Researcher: How does a helical minibinder grip a surface made of loops, where small and polar side chains mix with backbone groups that water can already satisfy? That is the problem at this site on a WxL domain-containing protein.

The target is: MHDNIEKSKAGDTLAVALSRASGAGGSASAGGVYTTECVGPDGKIKWSASSHNLVVNQGLQDMNAKYFTGTTYTATWFLGLYGAAASNNPVAGDTAATHAGFTEIVPYSNATRPACTFGTPTTADPSVATNSASPAAFNINATATVGGAFLISNNTKSGTTGVLFSASDFASPGDRTVASGDTLNVTYTFSLDAA

The starting binder, 91 residues long, is: SKMSEEERKKEMKKIKKEIKKMEKAYKKKEKERNKVAKKLKKLLKENGYDEANFTDEMKELQAQMKAMEAELLAMQLDIQKAHEELEKVAA

Here is the predicted structure of the unmutated complex.
């Protein structure tokens, strides 16, 4: 029985369950999760957030191209932040060159977008790649409202080159405030599930 | 001629005030950028994401967003310099 996937917020969880059922014919599904933790200057956690990503069209194409068309590359990935969700919601057509769904904010002193250093992917189903062993740390130096995060193949703050792979609004309650002296730790976990 | 402890604390307070002023200006500019982004996002939904098919209005909004992002980056670099100055005085 295939349920109607147009259902609202509950549809994210139901879509995952139905995706496995729909994929019984051997299709793969890909998805990621951003996990964000804000640590105050006293070393205590101020808040945390976890959210399912949107792998944008550019990311999907790049993944297929890199793996199946024989293009040699060295994986070089970086994490960035964007502002309040009222005005910043990633869309499937966003690219590094043009991402009108969101605008990057750079309320941090790091010289570049922090590296997202993936560990060795797991060998089971799902195969999982993550930077959780060494999360990307943003050293916050301005008060800002952060609505979400994104993964991109170039480290230049506010730069428009490279491949935008994915982006994600923070899940409920949504936007979070950061202040100078906070450290924002971002983990991205990407899963490939054979269904 | 040596800077006293009281003179050092006064300088630190001055720098902190400038940082808060810069942060306020940054937030104001960010809100201006967000208004432009909202307009462009609506047009992307209506007209599609392919830049080859952007209307003149979409191209103008894209150019405005890029200009505002450059301004926000410049403001952030100034805030970073002020924080470095504060750390130097505090040392």
């Amino acid at each position: 029985m295939h349920d109607n996937i147009e259902k609202s917020k509950a549809g994210d969880t139901l879509a995952v369950a139905l995706s496995r059922a729909s994929g019984a014919g051997g299709s793969a599904s890909a998805g990621g999760v951003y996990t964000t933790e804000c640590v105050g200057p006293d070393g205590k956690i101020k808040w945390s957030a976890s959210s399912h990503n949107l792998v944008v069209n550019q990311g999907l194409q790049d993944m297929n191209a890199k793996y199946f068309t024989g293009t040699t590359y060295t994986a070089t990935w970086f994490l960035g932040l964007y502002g309040a969700a009222a005005s910043n919601n990633p869309v499937a057509g966003d690219t590094a060159a043009t991402h009108a769904g969101f605008t990057e904010i750079v309320p941090y002193s790091n010289a570049t977008r922090p590296a997202c250093t993936f560990g060795t992917p797991t060998t089971a189903d799902p195969s999982v790649a993550t930077n959780s062993a060494s999360p990307a740390a943003f050293n916050i130096n301005a008060t800002a409202t952060v609505g979400g995060a994104f993964l991109i193949s170039n480290n230049t703050k506010s730069g428009t080159t490279g491949v935008l792979f994915s982006a994600s609004d923070f899940a409920s309650p949504g936007d979070r405030t950061v202040a100078s002296g906070d450290t924002l730790n971002v983990t991205y976990t990407f899963s490939l599930d054979a269904a | 001629s040596k800077m006293s402890e009281e003179e050092r604390k006064k300088e630190m307070k001055k720098i902190k005030k400038e940082i808060k002023k810069m942060e306020k200006a940054y937030k104001k500019k960010e809100k201006e950028r967000n208004k432009v982004a909202k307009k462009l996002k609506k047009l992307l939904k209506e007209n599609g994401y392919d830049e080859a098919n952007f209307t003149d209005e979409m191209k103008e909004l894209q150019a405005q967003m890029k200009a505002m992002e450059a301004e926000l980056l410049a403001m952030q670099l100034d805030i970073q310099k002020a924080h470095e100055e504060l750390e130097k005085v505090a040392a």

Modeller: It has to replace the hydrogen bonds of any water it displaces, and fit closely enough to bury some surface. All structures and outcomes here are computed, with no lab measurement behind them. The starting design has no reliable placement on the target, and each candidate is compared with the running best.

Researcher: What happens with R33->L + E69->Y, one mutation in each of the binder's helices?

Modeller: The modelled interaction gets weaker, so the start remains the running best. Both mutations trade a charge for a more hydrophobic side chain, but neither design is placed well enough for contacts to explain the result.

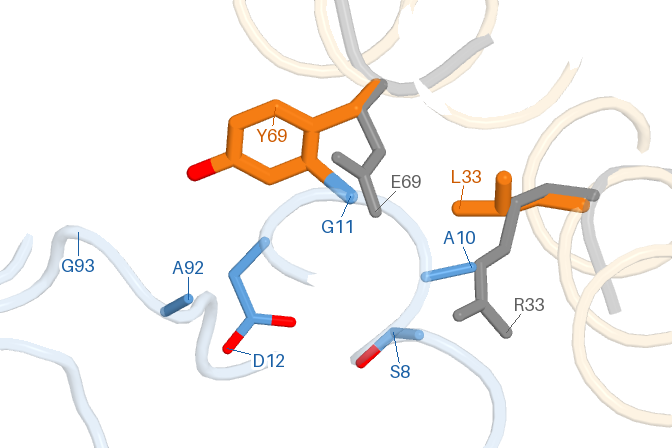
R33->L + E69->Y near target S8, A10, G11, D12, A92 and G93, with the old binder laid onto the new pose, old side chains gray, new ones orange and target residues blue. The close-ups each come from a single predicted structure, whose polar contacts are dashed; the text goes by what most predictions agree on, which may be fewer bonds.

Researcher: And I79->S, in helix 2?

Modeller: This strengthens the modelled interaction and becomes the running best. The binder now has a defined pose, yet its S79 makes no consistent contact with the target. A small polar residue may be easier to accommodate than branched, hydrophobic isoleucine, but the contacts supply no explanation.

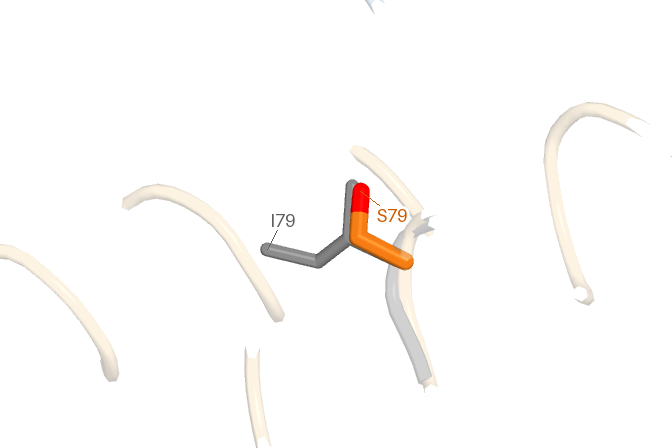
I79->S, with the old binder laid onto the new pose and no target residue close enough to draw.

Researcher: With S79 carried forward, what does R33->F do in helix 1?

Modeller: The modelled interaction becomes far weaker. Binder R33 hydrogen-bonds to the backbone of target H99, A100 and F102, rests against A100, and also bonds to T103. Phenylalanine offers a flat group, as arginine does, but has no hydrogen-bond donors, which probably explains why the pose becomes uncertain.

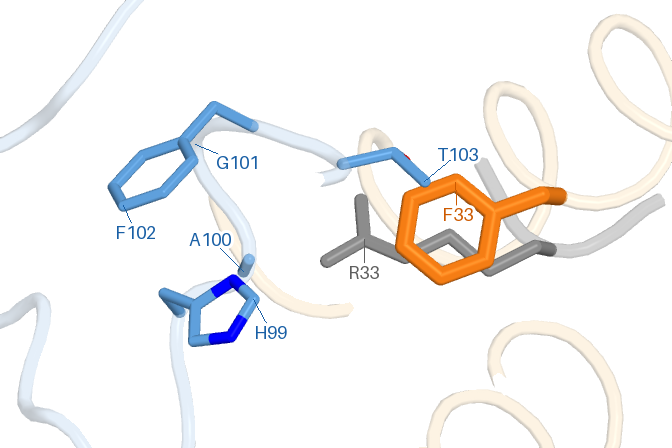
R33->F beside target H99, A100, G101, F102 and T103.

Researcher: How about R33->L by itself?

Modeller: It leaves the modelled interaction much weaker, with no dependable placement. Leucine could mimic the hydrocarbon stem of arginine against target A100, but cannot hydrogen-bond to the loop. Since aromatic and aliphatic replacements both fall short, I infer that arginine's polar tip is what matters.

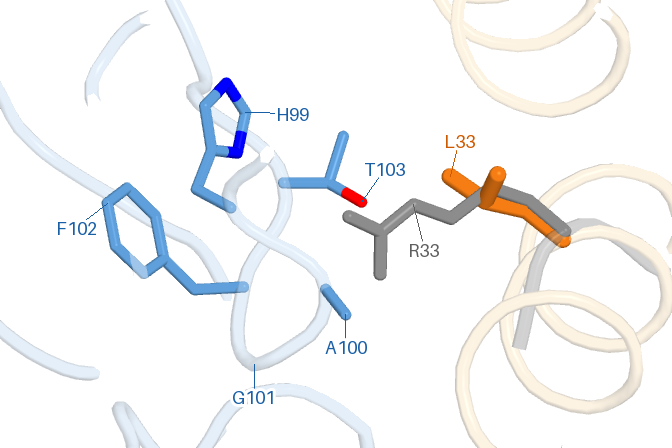
R33->L laid onto the earlier pose, with target H99 through T103.

Researcher: What about Y49->E + E51->R, in the binder's loop?

Modeller: The pair greatly weakens the modelled interaction. In the running best, binder Y49 lies against target G93, and binder E51 hydrogen-bonds to target T98. The candidate removes the ring, turns an acceptor into a positively charged donor, and has no settled pose. Either mutation could be responsible.

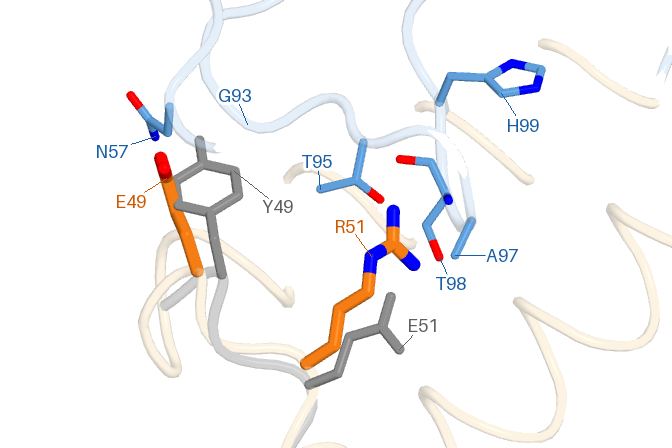
Y49->E + E51->R laid onto the earlier pose, with target N57, G93, T95, A97, T98 and H99.

Researcher: What does Q80->S do in helix 2?

Modeller: A far weaker modelled interaction results. Binder Q80 hydrogen-bonds to the backbone of target V106 and sits against N141, whereas the serine version cannot be placed reliably. Serine can form hydrogen bonds too, but is probably too short to span the gap that glutamine does.

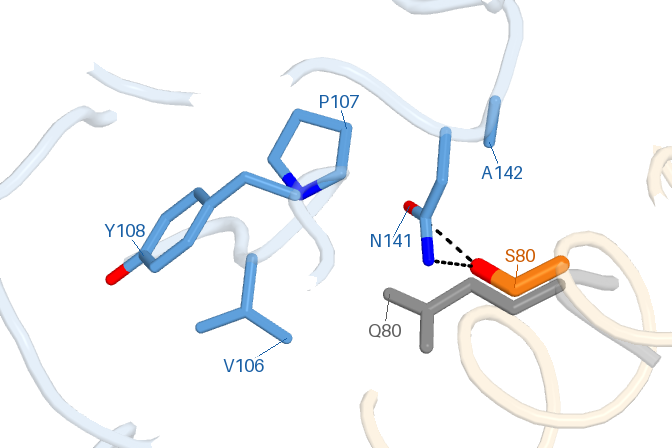
Q80->S with target V106, P107, Y108, N141 and A142.

Researcher: And E30->K, in helix 1?

Modeller: The modelled interaction weakens sharply. Binder E30 leans on target S87 and hydrogen-bonds to N88, and with lysine the whole placement is in doubt. A carboxylate accepts hydrogen bonds while lysine's amine donates them, so the reversal plausibly spoils the pairing with that asparagine.

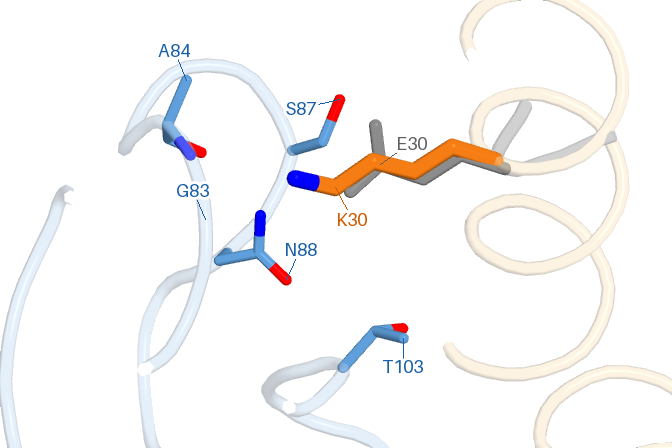
E30->K laid onto the earlier pose, with target G83, A84, S87, N88 and T103.

Researcher: How does R33->Y + K41->W fare, both in that same helix?

Modeller: It makes the modelled interaction much weaker, and no clear pose remains. Tyrosine's hydroxyl is unlikely to reproduce the bonds from binder R33 to the target loop. Tryptophan adds rigid bulk where flexible binder K41 rests on target A100. Other replacements of R33 are costly on their own, so this says little about the tryptophan.

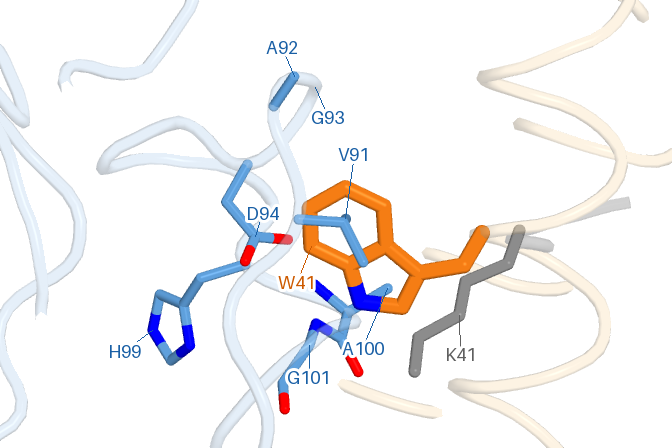
K41->W laid onto the earlier pose, with target V91 through D94 and H99 through G101.

Researcher: What comes of E69->I, in helix 2?

Modeller: The modelled interaction is far weaker. Binder E69 only grazes target H99, F102 and T103, yet with isoleucine the binder loses its defined position. Such light contacts do not account for so large an effect.

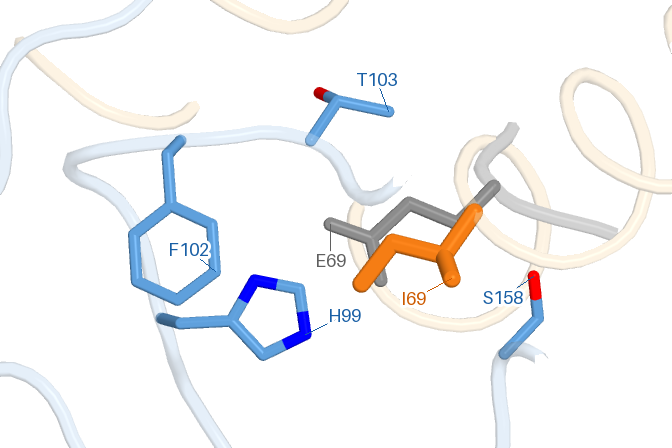
E69->I laid onto the earlier pose, with target H99, F102, T103 and S158.

Researcher: And E69->N, a polar residue at the same position?

Modeller: Here too the modelled interaction gets much weaker. The faint contacts with target H99, F102 and T103 give way to an uncertain pose, so polarity alone seems insufficient. Isoleucine and asparagine both lack glutamate's charge and reach, and either property might matter.

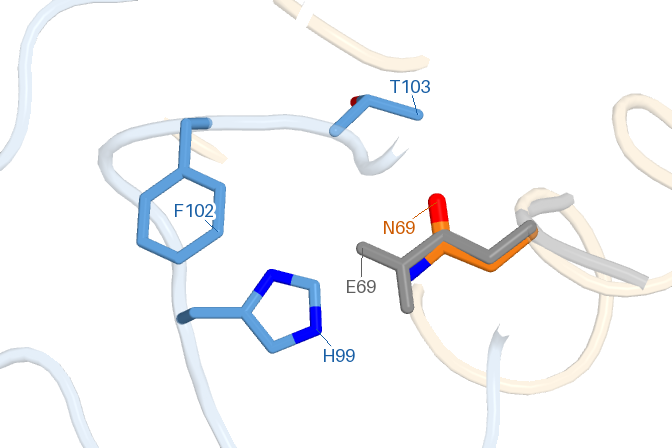
E69->N laid onto the earlier pose, with target H99, F102 and T103.

Researcher: What about Y49->N + L73->F, in the loop and helix 2?

Modeller: Together they give a stronger modelled interaction, and both join S79 in the running best. Binder N49 keeps the packing that tyrosine has on target G93 and adds a hydrogen bond to its backbone. Binder L73 meets only target S158, while F73 also lies against V106 and K157. A small amide suits glycine's accessible backbone, and a broad ring can cover valine and lysine's hydrocarbon stem. Both are plausible gains, but their contributions cannot be separated.

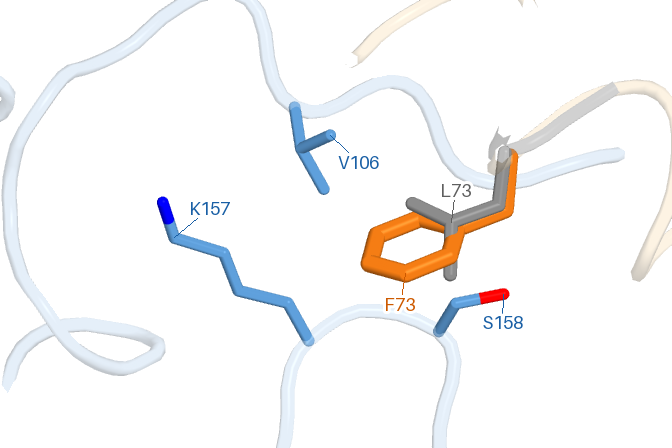
L73->F with target V106, K157 and S158.

Researcher: On that background, what does the neighbouring L72->M do?

Modeller: The modelled interaction grows stronger, so M72 enters the running best. Leucine only brushes target T103, whereas methionine packs against it, probably because its longer, unbranched chain reaches further. The gain comes even though binder K41 loses a contact with target V91.

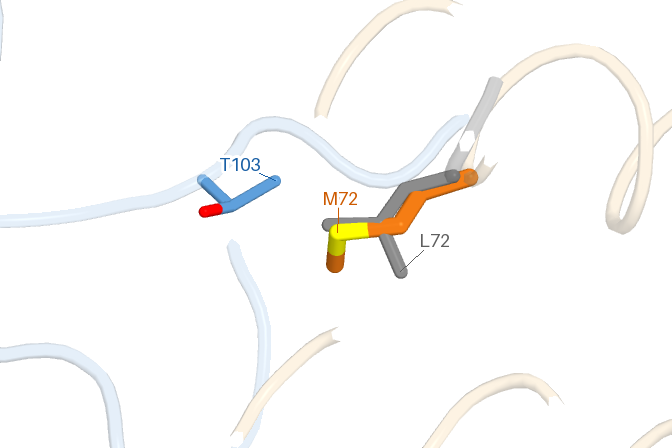
L72->M with target T103.

Researcher: How about E51->F + E69->N?

Modeller: That combination yields a much weaker modelled interaction and no trustworthy pose. In this running best, binder E51 only skims target A97 and T98, and binder E69 still makes marginal contact with target H99, F102 and T103. E69->N is damaging alone on the earlier background and could explain the loss, leaving the phenylalanine's effect unknown.

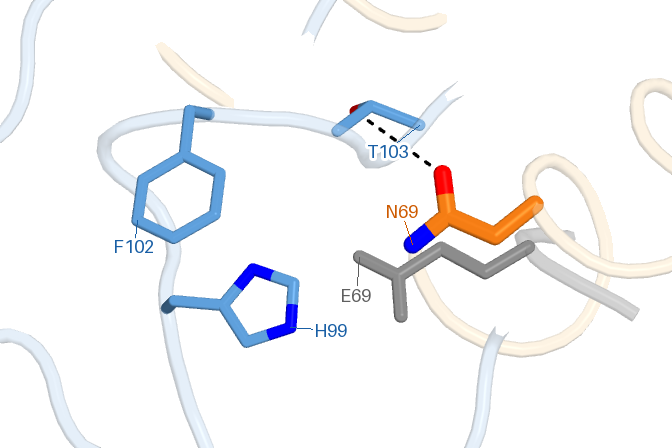
E69->N with target H99, F102 and T103.

Researcher: And E30->I + S79->D?

Modeller: These weaken the modelled interaction greatly, and the placement becomes unreliable. Isoleucine cannot keep the hydrogen bond from binder E30 to target N88, and may fit differently against S87. Aspartate puts a charge where binder S79 now lightly touches target A142. The result fits a need for glutamate at binder position 30, as the lysine candidate suggests, but neither mutation is isolated.

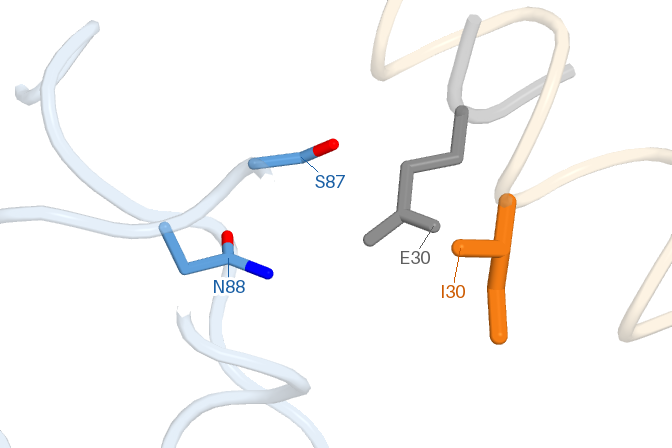
E30->I with target S87 and N88.

Researcher: What does Y26->F do in helix 1?

Modeller: The modelled interaction is about the same, and the running best keeps tyrosine. Binder Y26 sits at the edge of target T103, E104 and I105, while phenylalanine settles against I105. The hydroxyl appears to contribute little, or the new packing offsets its loss.

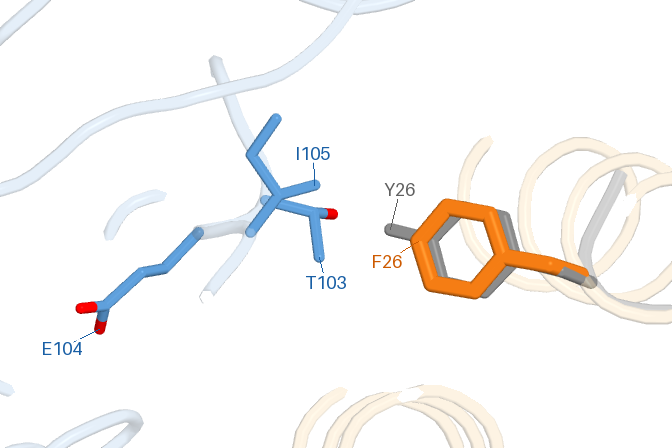
Y26->F with target T103, E104 and I105.

Researcher: Which design comes out best overall?

Modeller: The one carrying Y49->N + L72->M + L73->F + I79->S. Its modelled interaction is far stronger than that of the start, and its interface is predicted with confidence.

Its sequence is: SKMSEEERKKEMKKIKKEIKKMEKAYKKKEKERNKVAKKLKKLLKENGNDEANFTDEMKELQAQMKAMEAEMFAMQLDSQKAHEELEKVAA

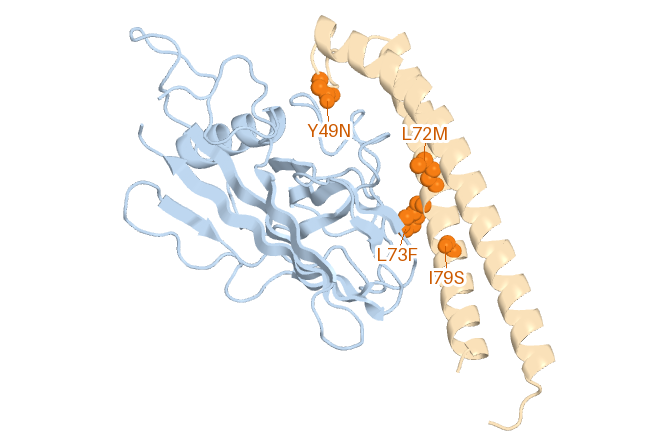
The whole final complex, with the target pale blue, the binder pale orange and the side chains that differ from the start as orange spheres.

Researcher: So what does this target want from a binder?

Modeller: The predictions favor polar side chains that reach the target's loops, especially their backbone. The clearest cases are binder R33 for target H99, A100, F102 and T103, binder Q80 for target V106, and binder E30 for target N88. Binder N34, Q62, K66, Q76, H83 and E87 add hydrogen bonds, and A37, L40 and M65 add packing, though no candidate tests them.

They also favor flexible methionine at binder position 72, against target T103. Binder N49 and F73 are supported as a pair, with the amide bonding to the backbone of target G93 and T98 and the ring covering V106, K157 and S158. On the binder, serine is preferred to isoleucine at 79, and either tyrosine or phenylalanine serves at 26.

The binder changes to avoid, by these predictions, are making R33 hydrophobic, shortening Q80 to serine, reversing the charge of E30, and replacing E69 with isoleucine or asparagine. E69 shows that a residue with little visible contact can still matter to the modelled interaction.